Biochemist: The target is a Rap1a/Tai family immunity protein from Roseibium.

Target sequence: MRTFGLAVAACALVTLMDAKPAHALSGNDLFSACQYGRPVSKDVCYGYVVGALAQISAGRQQAQRDGTDYPWNICISNEYSYKQYVELFVAYLGDNKAQRHIDASWLFLSAMEDAIPCN

Starting nanobody sequence: EVQLVESGGGVVQPGGSLRLSCAASGFPFAISTMYWYRQAAGIERELIASIGSRGRTDYVDSVKGRFTISRDNSENTMYLQMNSLRAEDTGLYYCAAKVRVLGLPVLYWGQGTLVTVSS

Modelled complex:
């Protein structure tokens, strides 16, 4: 499990057997999923955001155990609900229309560094 | 291919001003955190200013109030306005970009532009 790197595309887990690589979700995919639409789109949106926040938290914990600095200037707050994190992400995607084709994970990290820096 | 090209360095008297530019290409500039570093002879590079993708700025104390970092995402260019220059501001000035490569944050550097403050 720990050797699969990352990509567990957030929701699909399974590896192996001649599986084609999943498409990485883009900012456009998340912008569409996180806007109101069908119920399954909402589940994709919240699942992505929950997973991305968990990955940030896990990375910070790993850096602490290793005695290294976590490279992203992001401080997750217990004061924010998941809905607020979704709203921050959607606002960033709306403000960066020309970059929405880029991988959603990079856009999410950039959005959180902008919105919730450590200071 | 990531390219960062600094320009605008030169010789200036104490109290003078210079404006440095960093032209960027080969990465998604608009979502990348950008930095100015400087290096005096015989000393390690030091971070002096940073600017987030939506314009949040931070400065070290020694330049705060005198230097202003800015960016123009439509031109893929970052700037450093340097006012009230002092002899201790002499050095090689580098722009840097935080770019995500294979899931990891990597700093890319320019070649540097020389600023000399002398009477």
């Amino acid at each position: 499990m720990r050797t699969f790197g990352l990509a567990v595309a957030a929701c699909a887990l399974v590896t192996l057997m001649d599986a084609k690589p999943a498409h990485a979700l883009s900012g456009n995919d998340l912008f569409s999923a996180c806007q109101y639409g069908r119920p399954v789109s909402k589940d994709v949106c919240y699942g992505y955001v929950v997973g991305a926040l968990a990955q940030i938290s896990a990375g910070r914990q790993q850096a602490q155990r290793d005695g290294t600095d976590y490279p992203w200037n992001i401080c997750i707050s217990n004061e924010y609900s998941y809905k607020q994190y979704v709203e921050l992400f959607v606002a960033y995607l709306g403000d960066n229309k020309a970059q929405r084709h880029i991988d959603a994970s990079w856009l999410f990290l950039s959005a959180m560094e902008d919105a919730i820096p450590c200071n | 291919e990531v390219q960062l090209v600094e320009s605008g360095g030169g010789v200036v008297q104490p109290g003078g001003s210079l404006r440095l530019s960093c032209a960027a290409s080969g990465f998604p500039f608009a979502i990348s955190t950008m930095y100015w570093y400087r290096q005096a002879a015989g000393i390690e590079r030091e971070l002096i200013a940073s600017i987030g993708s939506r314009g949040r700025t931070d400065y070290v104390d020694s330049v705060k109030g005198r230097f202003t970092i800015s960016r123009d995402n439509s031109e893929n260019t970052m700037y450093l306005q340097m006012n009230s220059l002092r002899a201790e501001d002499t050095g090689l000035y580098y722009c840097a970009a935080k770019v995500r490569v294979l899931g990891l944050p990597v700093l890319y550097w320019g070649q540097g532009t020389l600023v000399t403050v002398s009477s």

Structural biologist: Every structure and change in binding discussed here is a computer prediction, not a measurement.

Biochemist: Is the p.Arg56Thr candidate predicted to strengthen or weaken binding?

Structural biologist: It is predicted to weaken it greatly, so the starting design remains the incumbent, our best so far. Arg56, in the binder's CDR2 loop, rests against target Pro117. With threonine, no reliable binding pose emerges, perhaps because the short side chain cannot reach that proline.

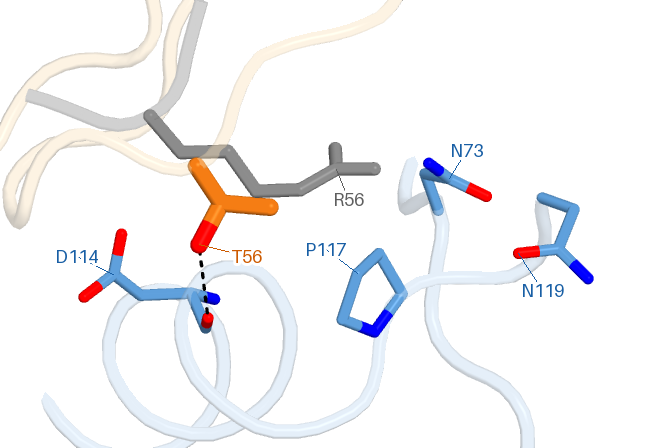
The p.Arg56Thr site, with the old side chain gray, the new one orange, and target residues, including Asp114 and Pro117, blue. Here and below, any dashes link polar atoms that lie close in one sampled model; the text counts only contacts that most of the models share.

Biochemist: Suppose p.Pro28Trp is introduced. What happens to binding?

Structural biologist: It is expected to weaken. Pro28, in CDR1, lies against target Ile102 and Trp106, whereas the tryptophan candidate cannot be placed with confidence. That hydrophobic patch may suit a compact, rigid ring better than a bulky one.

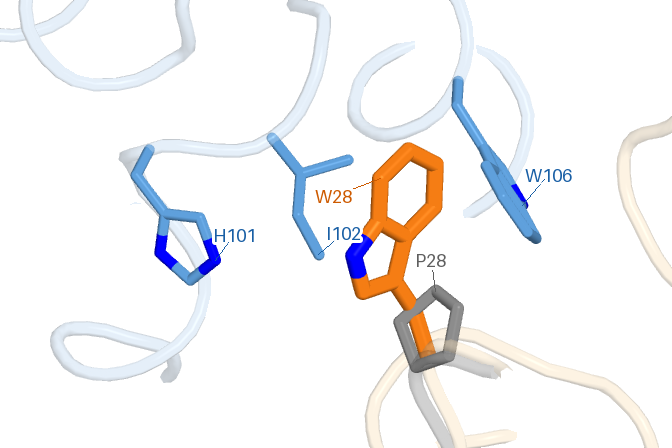
The p.Pro28Trp candidate laid onto the incumbent's pose, beside target Ile102 and Trp106.

Biochemist: Imagine a candidate differing from the incumbent only by p.Lys98His and p.Pro105Val. How does its affinity compare?

Structural biologist: Its predicted affinity is far lower. In CDR3, Lys98 forms a salt bridge with target Glu113, hydrogen-bonds to the backbone of Pro71 and touches Trp72. Binder Pro105 also meets Pro71 and Trp72. The double mutant has no dependable pose. Histidine, shorter and mostly neutral, may be a poor substitute for lysine, but this candidate cannot separate the two mutations.

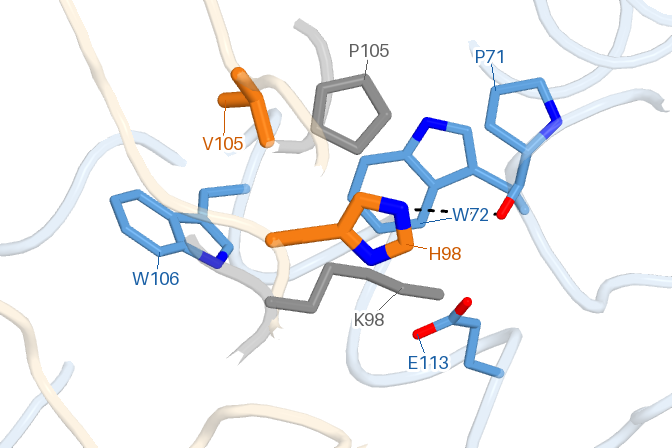
Mutations p.Lys98His and p.Pro105Val, with target Pro71, Trp72 and Glu113.

Biochemist: Does p.Ile31Leu sacrifice binding strength?

Structural biologist: Yes, a large loss is predicted. Ile31 of CDR1 nestles among target Tyr92, Gln99, Ile102, Trp106 and Leu107, with a backbone hydrogen bond to Ser110. Leucine is similarly hydrophobic yet leaves the pose uncertain, suggesting that this pocket is sensitive to where the side chain branches.

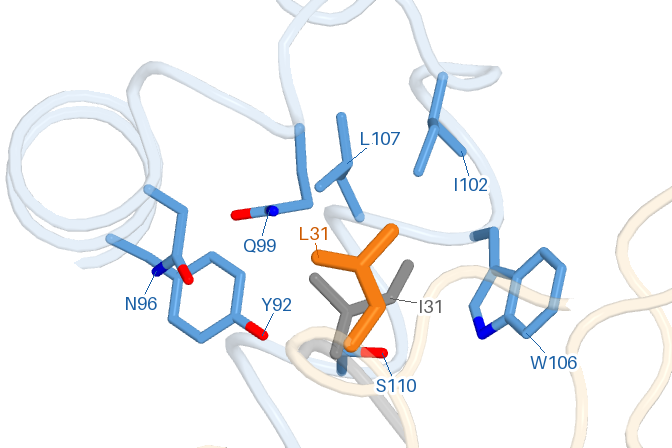
The p.Ile31Leu candidate superimposed on the incumbent's pose, among target Tyr92, Ile102, Trp106 and Leu107.

Biochemist: Is the p.Arg54Lys candidate worse at binding than the incumbent?

Structural biologist: Yes, it is predicted to be much worse. Arg54 in CDR2 leans on target Tyr92 and Asp114 and forms a salt bridge with Asp95. Lysine gives no convincing pose despite keeping the positive charge, and the contacts do not explain why.

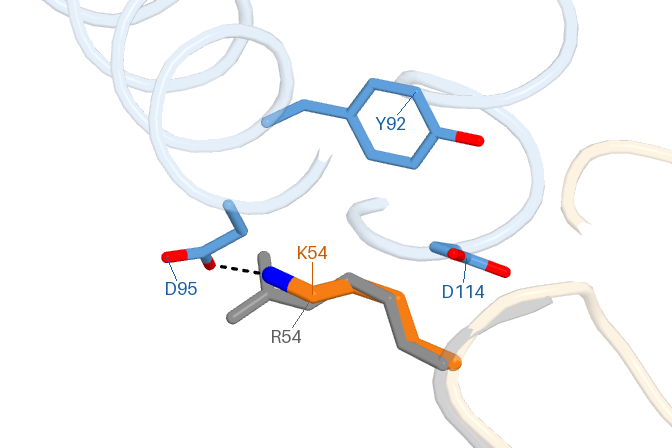
Mutation p.Arg54Lys, with target Tyr92, Asp95 and Asp114.

Biochemist: Is p.Ser53Thr predicted to strengthen or weaken binding?

Structural biologist: Neither; predicted binding is about the same, and the incumbent stays. Ser53 in CDR2 hydrogen-bonds to target Tyr92. Threonine keeps the hydroxyl and that bond, adding packing against Tyr92 and a backbone hydrogen bond to Asp114, without evident benefit.

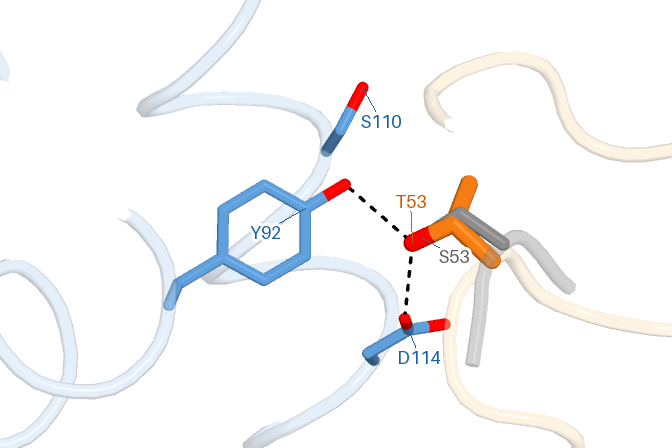
Mutation p.Ser53Thr, with target Tyr92, Ser110 and Asp114.

Biochemist: Suppose the binder carries p.Pro105Asn. What happens?

Structural biologist: Modelled binding weakens sharply. Binder Pro105 sits against target Pro71 and Trp72, while the asparagine candidate finds no trustworthy placement. A polar amide is probably a poor partner for those largely nonpolar rings.

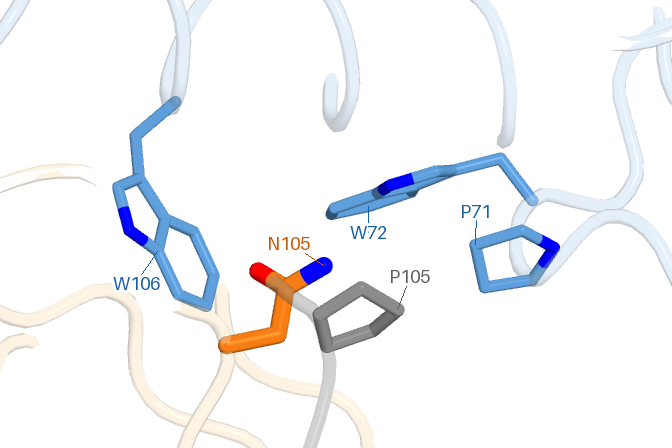
Mutation p.Pro105Asn, with target Pro71, Trp72 and Trp106.

Biochemist: Imagine p.Thr33Arg and p.Arg100Tyr together. How does affinity compare?

Structural biologist: Predicted affinity is higher, and this candidate becomes the incumbent. In CDR1, Thr33's hydrogen bond to target Glu113 gives way to a salt bridge from Arg33 to Asp114. In CDR3, Tyr100 loses arginine's hydrogen bond to target Ser105, keeps the packing against Ser105, Trp106 and Leu109, and also reaches Trp72. Binder Ser53 gains hydrogen bonds to Asp114 too. Both the charge pairing and an aromatic ring among tryptophans could help, but they arrive together, so neither gets sole credit.

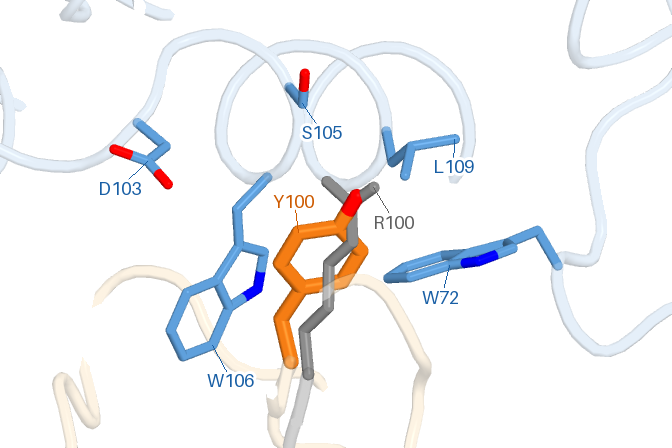
Mutation p.Arg100Tyr, with target Trp72, Ser105, Trp106 and Leu109.

Biochemist: Does p.Gly52Gln cost binding strength?

Structural biologist: Yes, the computed cost is large. Gly52 in CDR2 only grazes target Asp114, and with glutamine the complex cannot be modelled confidently. There may be little room for a side chain, or the loop may need glycine's flexibility.

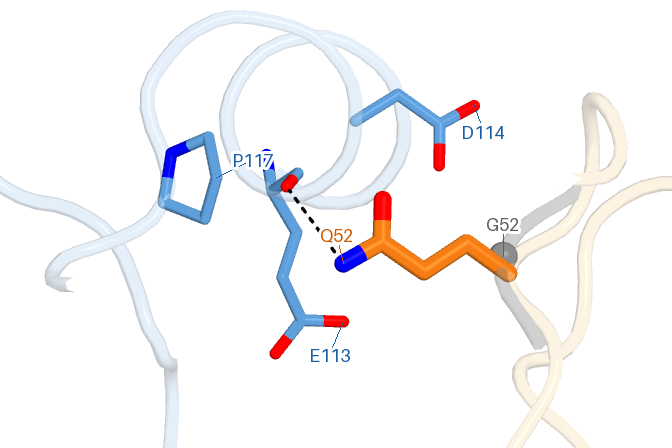
Mutation p.Gly52Gln, with target Glu113, Asp114 and Pro117.

Biochemist: Is a candidate adding only p.Pro105Val worse than the incumbent?

Structural biologist: No, it is predicted to bind better, and it takes over. Like proline, valine contacts target Pro71 and Trp72, so no new partner explains the gain; it may simply fit that nonpolar surface better. This casts suspicion on p.Lys98His in the earlier pair, although the surrounding sequence now differs.

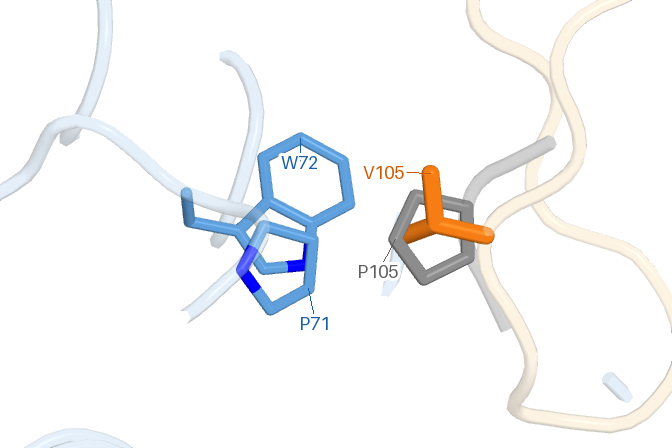
Mutation p.Pro105Val, with target Pro71 and Trp72.

Biochemist: Is p.Arg54Ser expected to strengthen or weaken binding?

Structural biologist: It is expected to strengthen it, so Ser54 joins the incumbent. The binder gives up arginine's salt bridge to target Asp95 and its contact with Tyr92. Serine retains the packing and backbone hydrogen bond with Asp114 and adds a hydrogen bond to it through the hydroxyl. Given the lysine result, a small partner for Asp114 seems more useful here than a long, positive side chain.

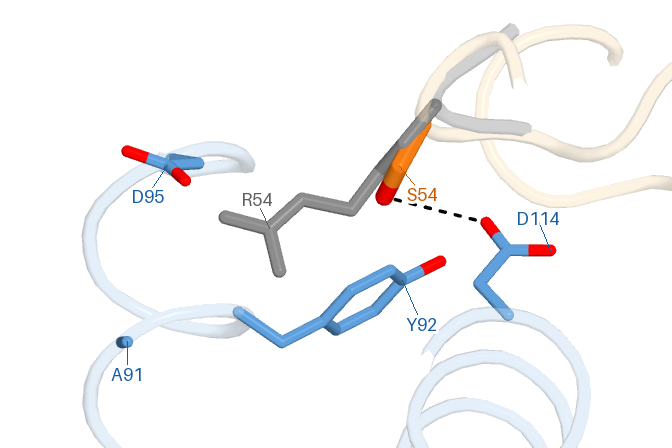
Mutation p.Arg54Ser, with target Tyr92, Asp95 and Asp114.

Biochemist: Suppose p.Ile31Asp is introduced. How does binding respond?

Structural biologist: It is predicted to fall steeply. In the incumbent, Ile31 fits against target Gln99, Ile102, Trp106 and Leu107 and keeps its backbone bond to Ser110. Aspartate yields no reliable pose, plausibly because burying a charge in a mostly hydrophobic pocket is costly.

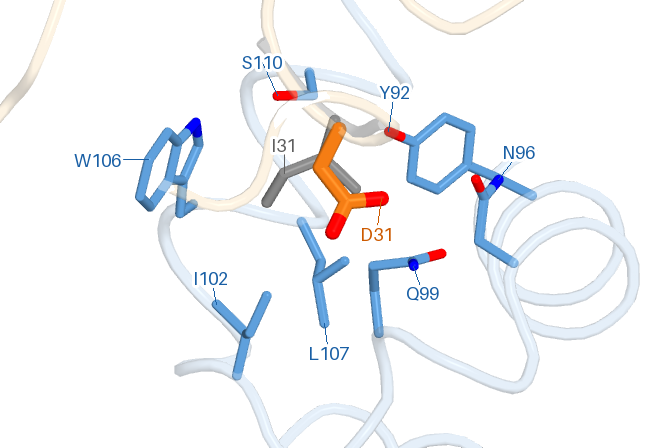
The p.Ile31Asp candidate laid onto the incumbent's pose, among target Gln99, Ile102, Trp106 and Leu107.

Biochemist: Imagine the incumbent with just p.Gly52Leu. How does its affinity compare?

Structural biologist: Computed affinity is lower. Where glycine hardly meets target Asp114, leucine presses against both Glu113 and Asp114. However, binder Arg33 switches its salt bridge from Asp114 to Glu113, and binder Ser53 loses its packing with Tyr92 and its backbone bond to Asp114. The added bulk appears to gain contacts at its neighbors' expense.

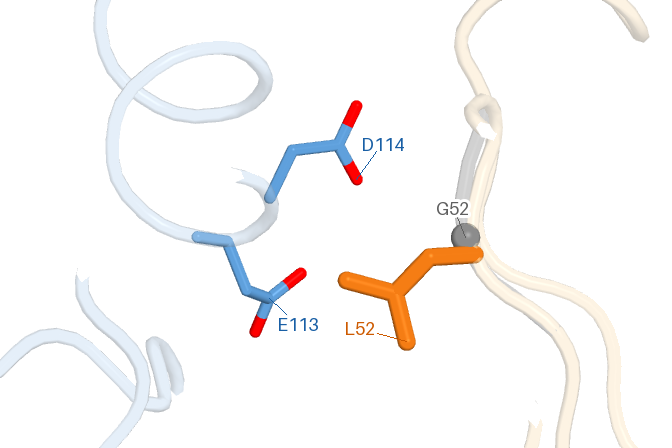
Mutation p.Gly52Leu, with target Glu113 and Asp114.

Biochemist: Does p.Arg33Lys sacrifice binding strength?

Structural biologist: Yes, predicted strength drops. Binder Arg33 forms a salt bridge with target Asp114, whereas lysine merely brushes Glu113. Charge alone seems insufficient; the bridge may need arginine's longer reach and broad guanidinium group.

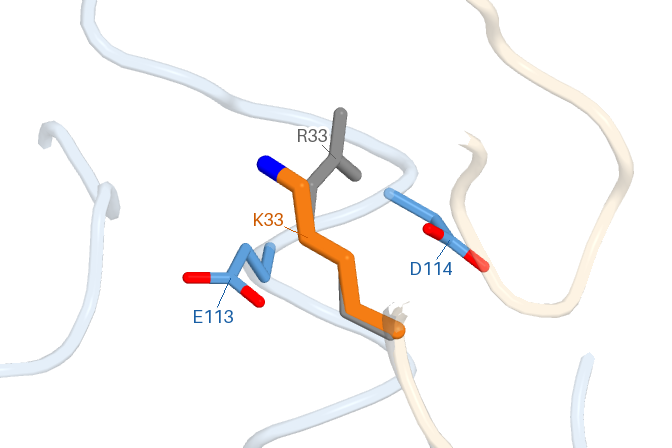
Mutation p.Arg33Lys, with target Glu113 and Asp114.

Biochemist: Is a candidate with p.Ser54His and p.Val105Tyr worse than the incumbent?

Structural biologist: Yes, its modelled binding is far worse. Binder Ser54 hydrogen-bonds to target Asp114, and binder Val105 rests on Pro71 and Trp72. With larger rings at both positions, the pose becomes uncertain. Crowding is plausible, but either mutation, or both, could be responsible.

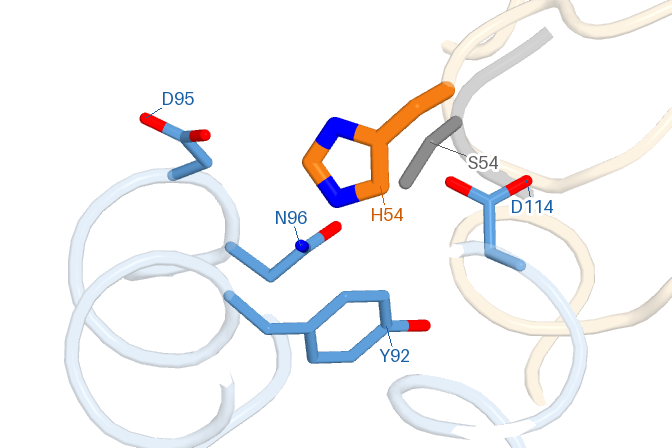
Mutation p.Ser54His, with target Tyr92, Asp95 and Asp114.

Biochemist: Suppose p.Ser32Asp and p.Tyr100Gly go in together. What happens?

Structural biologist: Binding is expected to weaken greatly. Ser32 in CDR1 has only a glancing contact with target Trp106, while binder Tyr100 lies against Trp72, Trp106 and Leu109. The candidate cannot be placed reliably. Glycine removes the ring and aspartate puts a charge near a hydrophobic surface, but their effects cannot be told apart.

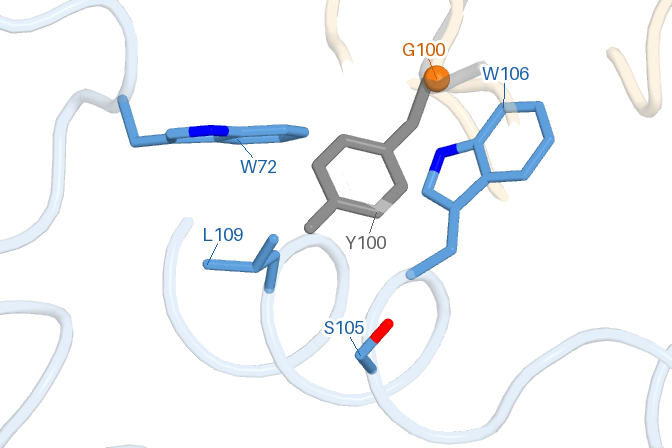
Mutation p.Tyr100Gly, with target Trp72, Trp106 and Leu109.

Biochemist: Is p.Tyr100Arg predicted to strengthen or weaken binding?

Structural biologist: It is predicted to weaken it severely. The restored arginine forms a salt bridge with target Asp103 and still touches Trp106, but lacks tyrosine's contacts with Trp72 and Leu109. CDR1 contacts change too: Pro28 loses target Trp106, Ala30 loses target Gln99, and Ile31 exchanges target Ile102 for Tyr92 and Asn96. This single mutation isolates tyrosine's value in the current sequence, and suggests that its ring helps keep the wider interface seated.

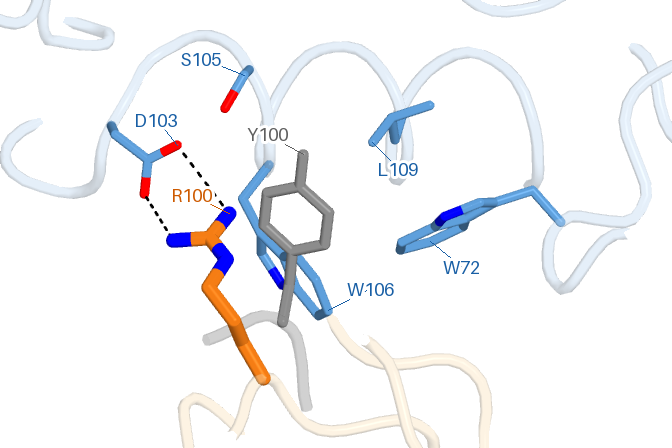
Mutation p.Tyr100Arg, with target Trp72, Asp103, Trp106 and Leu109.

Biochemist: Which design comes out best overall?

Structural biologist: The incumbent carrying p.Thr33Arg, p.Arg54Ser, p.Arg100Tyr and p.Pro105Val, numbered sequentially along the chain as throughout, rather than by an antibody scheme. It is predicted to bind far better than the starting design, with moderate confidence in the modelled interface.

Its sequence is: EVQLVESGGGVVQPGGSLRLSCAASGFPFAISRMYWYRQAAGIERELIASIGSSGRTDYVDSVKGRFTISRDNSENTMYLQMNSLRAEDTGLYYCAAKVYVLGLVVLYWGQGTLVTVSS

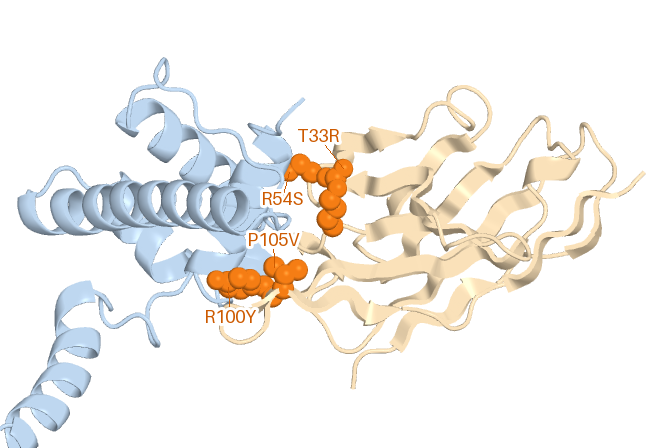
The whole final complex, with the target pale blue, the binder pale orange and the side chains that differ from the start as orange spheres.

Biochemist: So what does this target want from a binder?

Structural biologist: The predictions favor closely fitted hydrophobic side chains around the target's Trp106 and Trp72. On the binder, that means isoleucine at 31 in the pocket lined by Ile102, Trp106 and Leu107, compact proline at 28, and aromatic tyrosine at 100 spanning both tryptophans and Leu109. Position 105 does best with a small nonpolar residue, valine ahead of proline. Binder Ala30 and Val99 add packing, though no candidate tests them.

At the target's acidic Glu113 and Asp114, the predictions favor polar partners of suitable length. Binder Lys98 pairs with Glu113, while Arg33, Ser53 and Ser54 converge on Asp114, with threonine tolerated at 53 in the starting design. Nearby, glycine is preferred at 52, and arginine at 56 against target Pro117.

They disfavor added bulk at binder positions 28 and 52, aspartate at 31, asparagine at 105, and loss of the ring at 100. Even conservative swaps deserve caution: leucine at 31 and lysine at 33 or 54 all lower predicted binding, so shape seems to matter alongside charge and hydrophobicity.